Engineer: What surface does this antibody Fv cover on our target, a bacterial DUF4160 domain-containing protein?

Target: MPVLCRFYGIVIRMYFQQAEHNPSHIHALYDEEMAAINIRTGEIIEGHLPPKALAMVREWIGIHRNDLLNIWKTQEFRALSPLE

Starting design: VH: DVQLQESGPSLVKPSQTLSLTCSVTGDSRKVLNWSWIRKFPGNRLEYMGFVDFLGGTNYNPSLKSRISITRDTSKNQYYLDLNSVTTEDTATYYCANGEFHYWGQGTLVTVSA VL: DIVLTQSPATLSVTPGNSVSLSCRASQSVSDDVHWYQQKSHESPRLLIKYASILASGIPSRFSGSGSGTDFTLSINSVETEDFGMYFCQQDRSWPPTFGGGTKLEIK

Here is the predicted structure of the unmutated complex.
């Protein structure tokens, strides 16, 4: 599973996907918890993260939303800058 | 933690469909993606494909016309169907999570006339 | 597909000595290389994720290094329980692929 970014103990990943019917999403891992998060809305699709980690992931998505959507469509995975 | 276990026939005839089940127990919320991997005689490993928590799939192009991976979330079960098998499909088949942290015990499937 | 070439195919070692196992990718896979141990009649066991991160419950005598195309698994002071097969695996490019393995055996 490609890793797009790591910051503050959070790992951001994106699955290899084949279907456009799936909402665009990333996976965030923190302290053995994992959540799938909608790139466009920032809402949790499945799973759970602690509130502070979720807030940081949502902020990071907001900064990189256009790049994330592009990676989702092209499946050309690359690293993005961490949250500062 | 999560436990995965493969089940299905150990012997399949050429041209038939190989069908396997992966049963998942424990904290399944840690597993959002389920994969099938096989190990041929001679220790060669091949990634076959996955099904994700939304029902989306992706398959190894080498198998795309013959493979189907499906799920039944109410049973926490995941299925592999491999059509039109030959003796070259003889292998030990594993289910695993998408990060390969959790593996089933493996099941040997022999394809023989 | 990305080809992972593991060397040597077989490595004979006396317990207590240290070893290094090589995995070379046919193109860059960044740090998306993972290492597995598989003993006879067992399932693969994740040792190292993302080239250098020790998996939970794995002894600290295991370590990993590398990026891009060249990766190394090191075992400091091999123990008798360490003998078996070792595989590298990439999941940067679809489909994920595995190396051909290195057999670690007692000398």

Analyst: It covers several strands and their neighbouring loops, including target Tyr15, Phe16, His25, His27 and the N-terminus. All structures and outcomes here are predicted, and none is measured. Numbering is sequential along each chain. Binder residues are marked heavy or light; the rest are the target's.

Engineer: Does heavy Leu54Ser with light Trp94Ser improve complementarity?

Analyst: Yes, predicted binding improves, making this the current lead. Heavy Ser54 trades packing against Asn22 and Pro23 for a hydrogen bond to Asn22. Light Ser94 still meets Phe16, so that contact apparently needs no large ring. Neither swap can be credited alone.

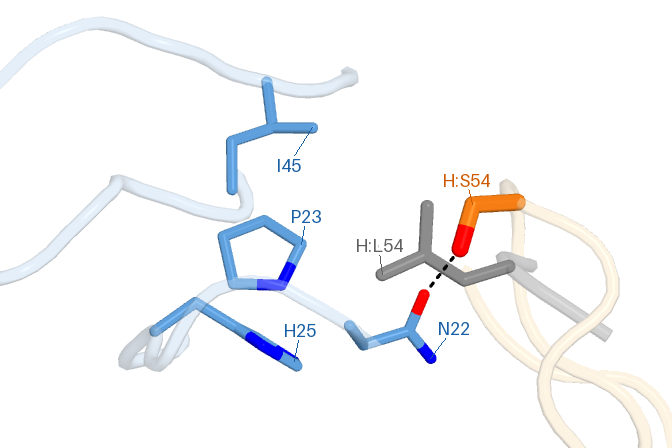
Heavy Leu54Ser, old side chain gray and new orange, with target Asn22, Pro23, His25 and Ile45 in blue. In every panel, a dashed line is a polar contact in that particular model; the text counts only contacts that most of the models share.

Engineer: Is binding gained or reduced with light Ser93Asp?

Analyst: Reduced, in the prediction, so the swap is dropped. Both side chains only graze Phe16. A charge beside that ring may be unwelcome, but the contacts give no clear explanation.

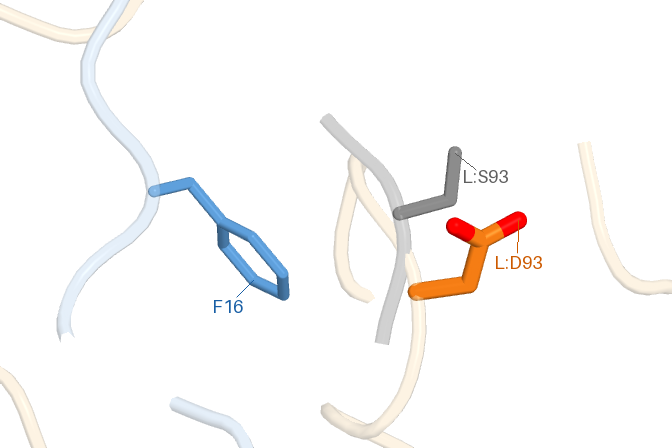
Light Ser93Asp beside target Phe16.

Engineer: Does the variant with heavy Asn33His, heavy Ser54Leu and light Arg92Trp enhance binding?

Analyst: Yes, it enhances predicted binding, and all three carry forward. Heavy His33 keeps the Tyr15 contact and reaches His27, while heavy Leu54 again rests against Asn22 and Pro23. Light Trp92 gives up arginine's hydrogen bond to the Phe77 backbone but spreads its broad ring across Pro2, Phe77 and Arg78. Wider packing may explain the joint gain.

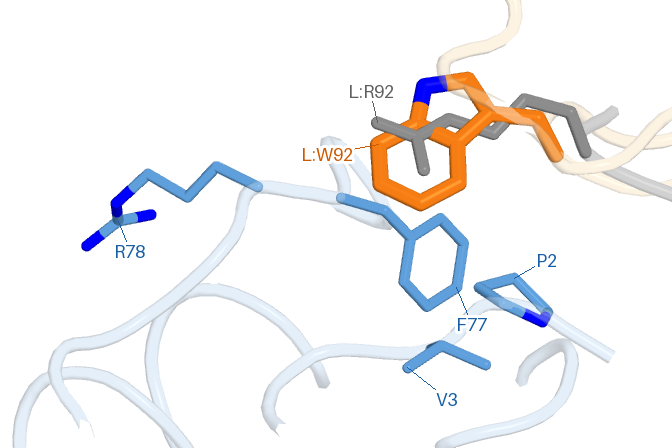
Light Arg92Trp with target Pro2, Val3, Phe77 and Arg78.

Engineer: Would heavy Leu32Tyr with heavy Asp52Asn outcompete the current lead?

Analyst: Yes, it is predicted to, and it takes over. Heavy Leu32 only brushes His27, Ala36 and Glu46. Tyrosine, a ring tipped with a hydroxyl, packs against these and Met34, and hydrogen-bonds to the Met34 and Glu46 backbones. Heavy Asn52 turns a faint contact with Asn22 into a hydrogen bond. Either swap could contribute.

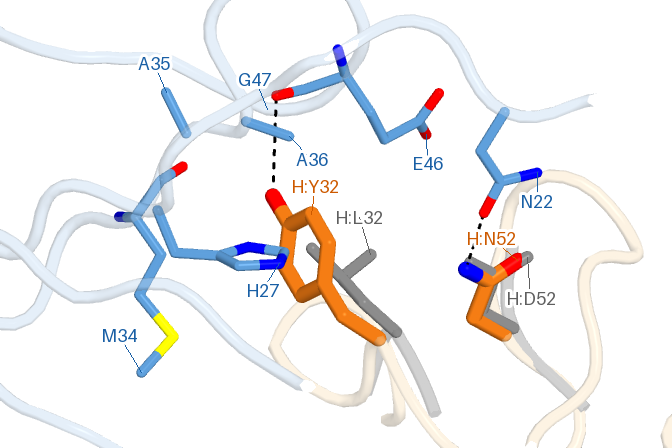
Heavy Leu32Tyr and heavy Asp52Asn with target Asn22, His27, Met34, Ala36 and Glu46.

Engineer: Does heavy Tyr32Ile with light Tyr50Trp improve the fit?

Analyst: No, modelled binding worsens sharply, and the lead stands. Heavy Ile32 loses tyrosine's backbone bonds and most of its packing. Light Trp50 keeps Val3 and reaches Arg6 and Val11, but forfeits a hydrogen bond to the Met1 backbone. The new packing apparently cannot cover these losses.

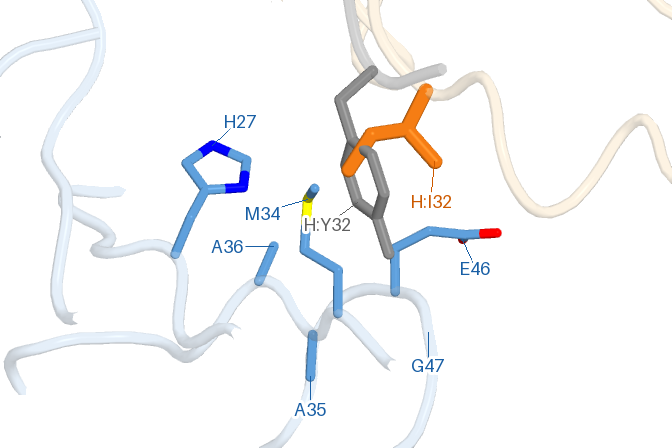
Heavy Tyr32Ile with target His27, Met34, Ala36 and Glu46.

Engineer: Is binding gained or reduced with heavy Phe53Leu and light Asp32Leu?

Analyst: Greatly reduced, by prediction, so neither stays. Heavy Phe53 spans His25, His27, Ala36, Ile45 and Glu46, whereas leucine holds only Glu46. Light Leu32 meets Val3 where aspartate skims Met1 and Pro2, and the binder shifts on the target. The ring may help seat it, though this trial cannot separate the swaps.

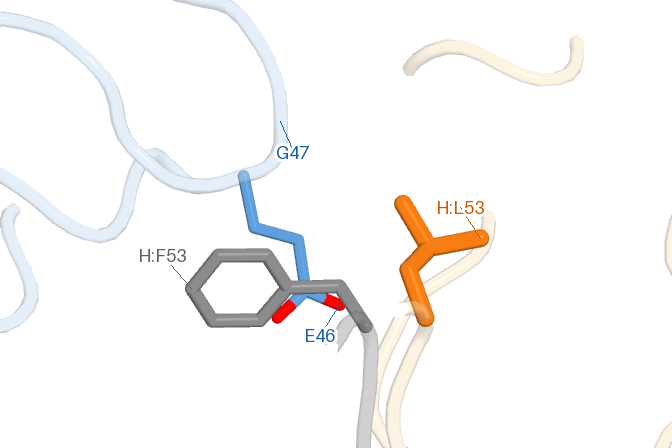
Heavy Phe53Leu near target Glu46 and Gly47, with the old binder laid onto the new pose.

Engineer: Does heavy His33Val with light Asp91Phe enhance binding?

Analyst: No, computed binding falls steeply, and both are discarded. Heavy Val33 keeps Tyr15 but loses His27. Light Phe91 contacts Met1 and Phe16 but lacks aspartate's hydrogen bond to Tyr15. This area seems to prefer polar groups to purely hydrophobic ones.

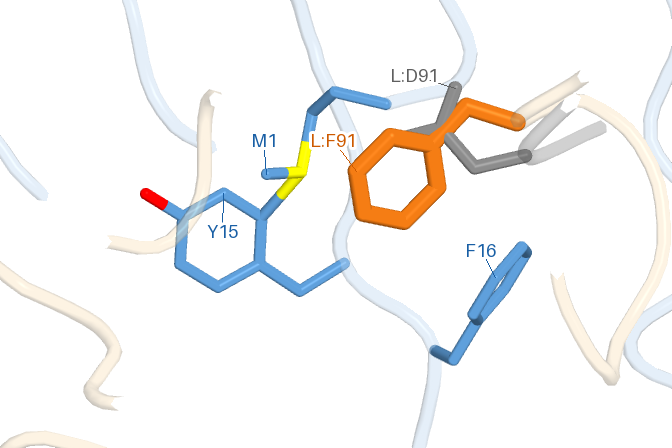
Light Asp91Phe with target Met1, Tyr15 and Phe16.

Engineer: Would heavy Leu54Ala with heavy Asn58Ser outcompete the current lead?

Analyst: No, it is expected to lose badly. In the lead, heavy Leu54 lies against Asn22 and Pro23, and heavy Asn58 against Gln18. The variant cannot be placed reliably, so its contacts are unknown. Shortening heavy Leu54 is an incomplete explanation, since serine there belongs to an earlier improvement.

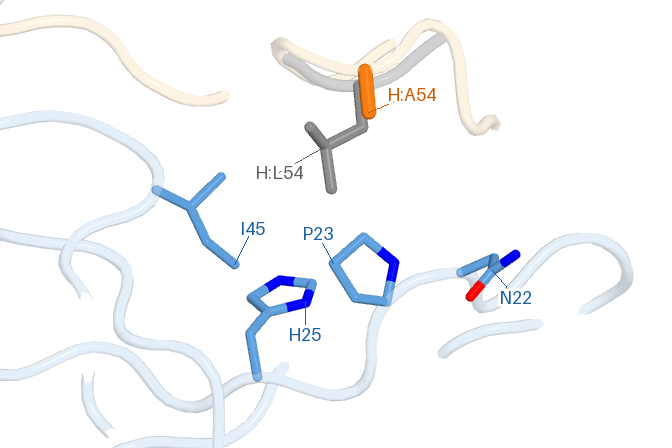
Heavy Leu54Ala with target Asn22, Pro23, His25 and Ile45.

Engineer: Does heavy His33Asn improve complementarity?

Analyst: No, predicted binding is far worse, so histidine stays. Asparagine still touches Tyr15 but misses His27. Heavy Phe53 also loses His27, and light Asp91 loses its bond to Tyr15. This lone reversal suggests that the histidine ring both bridges two target rings and supports neighbouring contacts.

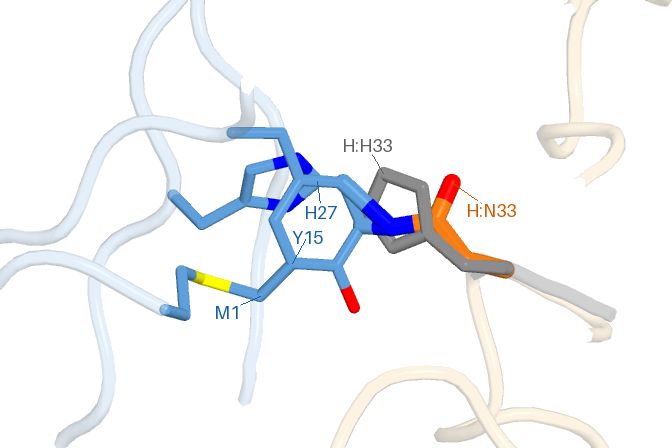
Heavy His33Asn with target Met1, Tyr15 and His27.

Engineer: Is binding gained or reduced with light Ser93Asp and light Pro96Phe?

Analyst: Much reduced, as modelled, and the pair is dropped. In the lead, light Pro96 sits against Phe16, which light Ser93 hardly reaches. No dependable arrangement emerges for the variant, so crowding by the new ring is only a guess.

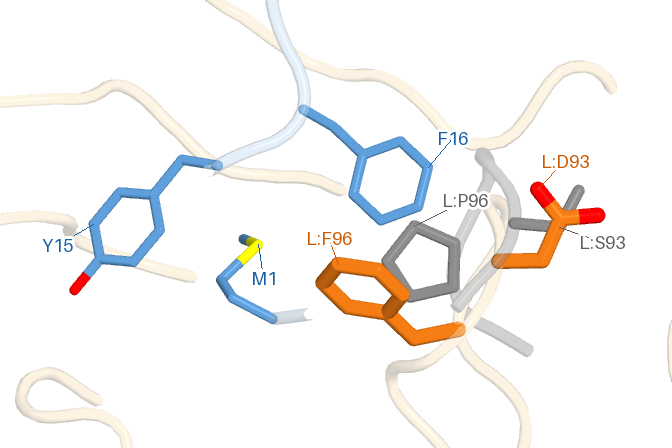
Light Pro96Phe and light Ser93Asp with target Met1, Tyr15 and Phe16.

Engineer: Does heavy Tyr32Asp with heavy Phe53Trp enhance binding?

Analyst: No, it strongly reduces predicted binding, leaving the lead unchanged. Heavy Asp32 makes no lasting contact where tyrosine both packs and hydrogen-bonds, perhaps because it is short and repelled by Glu46. Heavy Trp53 retains most of phenylalanine's partners but loses Ile45, so its bulk adds no reach.

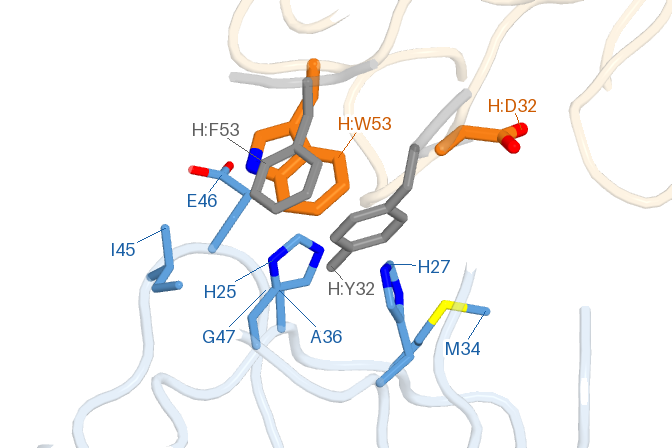
Heavy Phe53Trp and heavy Tyr32Asp with target His25, His27, Met34, Ala36, Ile45 and Glu46.

Engineer: Would heavy Phe100Tyr outcompete the current lead?

Analyst: Yes, plausibly it would, according to the prediction, and it becomes the lead. Either ring only skims Tyr15. Elsewhere, light Tyr50 gains a hydrogen bond to Arg13, while the heavy Gly98 backbone loses one to Tyr15. The added hydroxyl may act indirectly; its own contacts do not explain the gain.

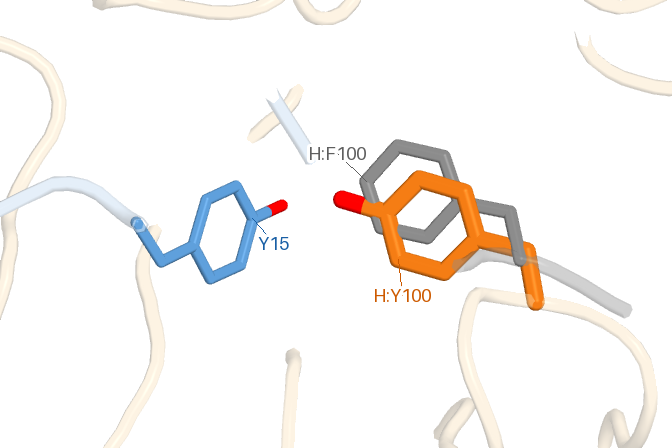
Heavy Phe100Tyr beside target Tyr15.

Engineer: Do heavy His33Gly, heavy Asn52Arg and light Tyr50Trp together improve the fit?

Analyst: No, computed binding worsens greatly, and none is kept. Heavy Gly33 loses His27 and scarcely meets Tyr15. Heavy Arg52 exchanges the Asn22 bond for a salt bridge to Glu20 and packing against Tyr15 and His25. Light Trp50 reaches Arg6 and Val11 but drops the bonds to Met1 and Arg13. The binder shifts, possibly because those anchors are gone.

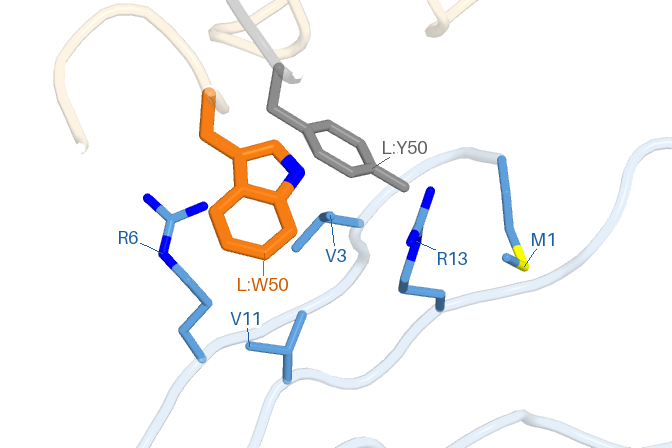
Light Tyr50Trp with target Met1, Val3, Arg6, Val11 and Arg13.

Engineer: Is binding gained or reduced with heavy Tyr32Val?

Analyst: Sharply reduced, in the model, so tyrosine remains. Valine touches only His27, losing the packing against Ala36 and Glu46 and the backbone bonds to Met34 and Glu46. Alongside leucine, isoleucine and aspartate, it suggests that this site rewards reach combined with hydrogen bonding.

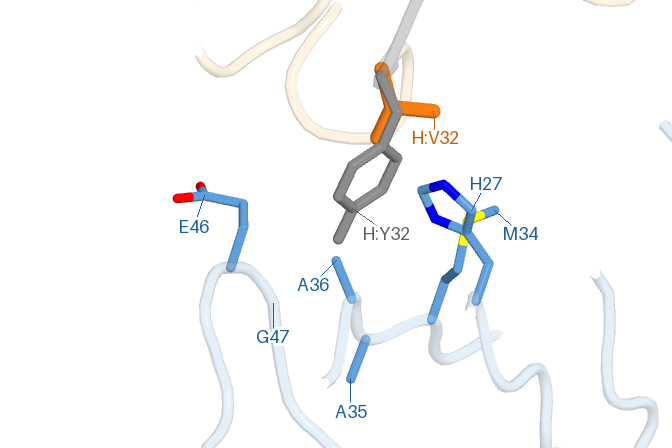
Heavy Tyr32Val with target His27, Met34, Ala36 and Glu46.

Engineer: Does light Asp91Thr enhance binding?

Analyst: No, it reduces predicted binding and is set aside. Threonine preserves the hydrogen bond to the Met1 backbone but neither bonds to nor packs against Tyr15. Polarity alone seems insufficient; aspartate's carboxylate probably suits the Tyr15 hydroxyl better.

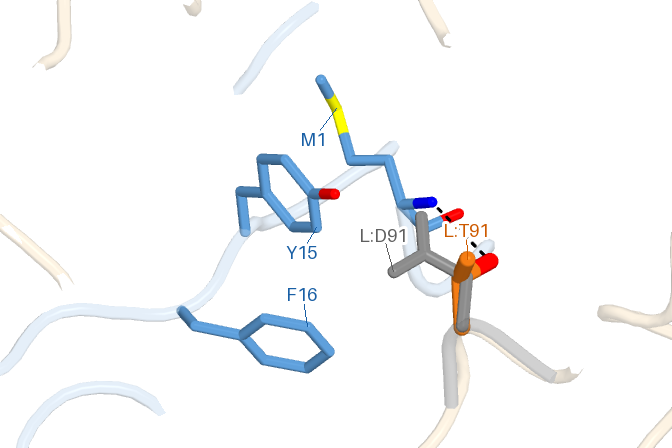
Light Asp91Thr with target Met1, Tyr15 and Phe16.

Engineer: Which design is best overall?

Analyst: The lead from the heavy Phe100Tyr trial, which also carries heavy Leu32Tyr, heavy Asn33His, heavy Asp52Asn, light Arg92Trp and light Trp94Ser. It is predicted to bind far better than the start, with a confidently modelled interface.

Final design: VH: DVQLQESGPSLVKPSQTLSLTCSVTGDSRKVYHWSWIRKFPGNRLEYMGFVNFLGGTNYNPSLKSRISITRDTSKNQYYLDLNSVTTEDTATYYCANGEYHYWGQGTLVTVSA VL: DIVLTQSPATLSVTPGNSVSLSCRASQSVSDDVHWYQQKSHESPRLLIKYASILASGIPSRFSGSGSGTDFTLSINSVETEDFGMYFCQQDWSSPPTFGGGTKLEIK

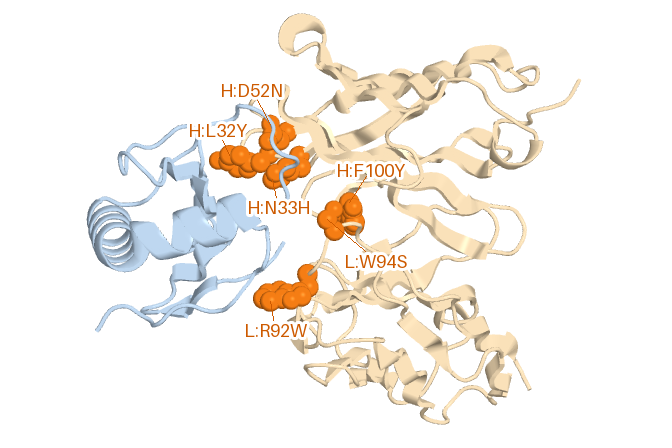
The final complex, target pale blue and binder pale orange, with side chains that differ from the start as orange spheres.

Engineer: What does this target want from a binder?

Analyst: The predictions favor rings over the strands around His27: heavy Tyr32 for packing and backbone bonds, heavy His33 to link Tyr15 and His27, and heavy Phe53 for broad coverage. They also favor light Asp91 for engaging both Met1 and Tyr15. Single swaps support all of these except heavy Phe53, and also support heavy Tyr100, for unclear reasons.

Combined swaps point, less firmly, to hydrogen bonding from heavy Asn52 and light Tyr50, hydrophobic packing from heavy Leu54 and light Trp92, and compact light Ser94 and light Pro96 beside Phe16. The predictions argue against shrinking heavy Tyr32 or heavy His33, placing aspartate at light position 93, or trading established hydrogen bonds for bulk around Met1 and Tyr15.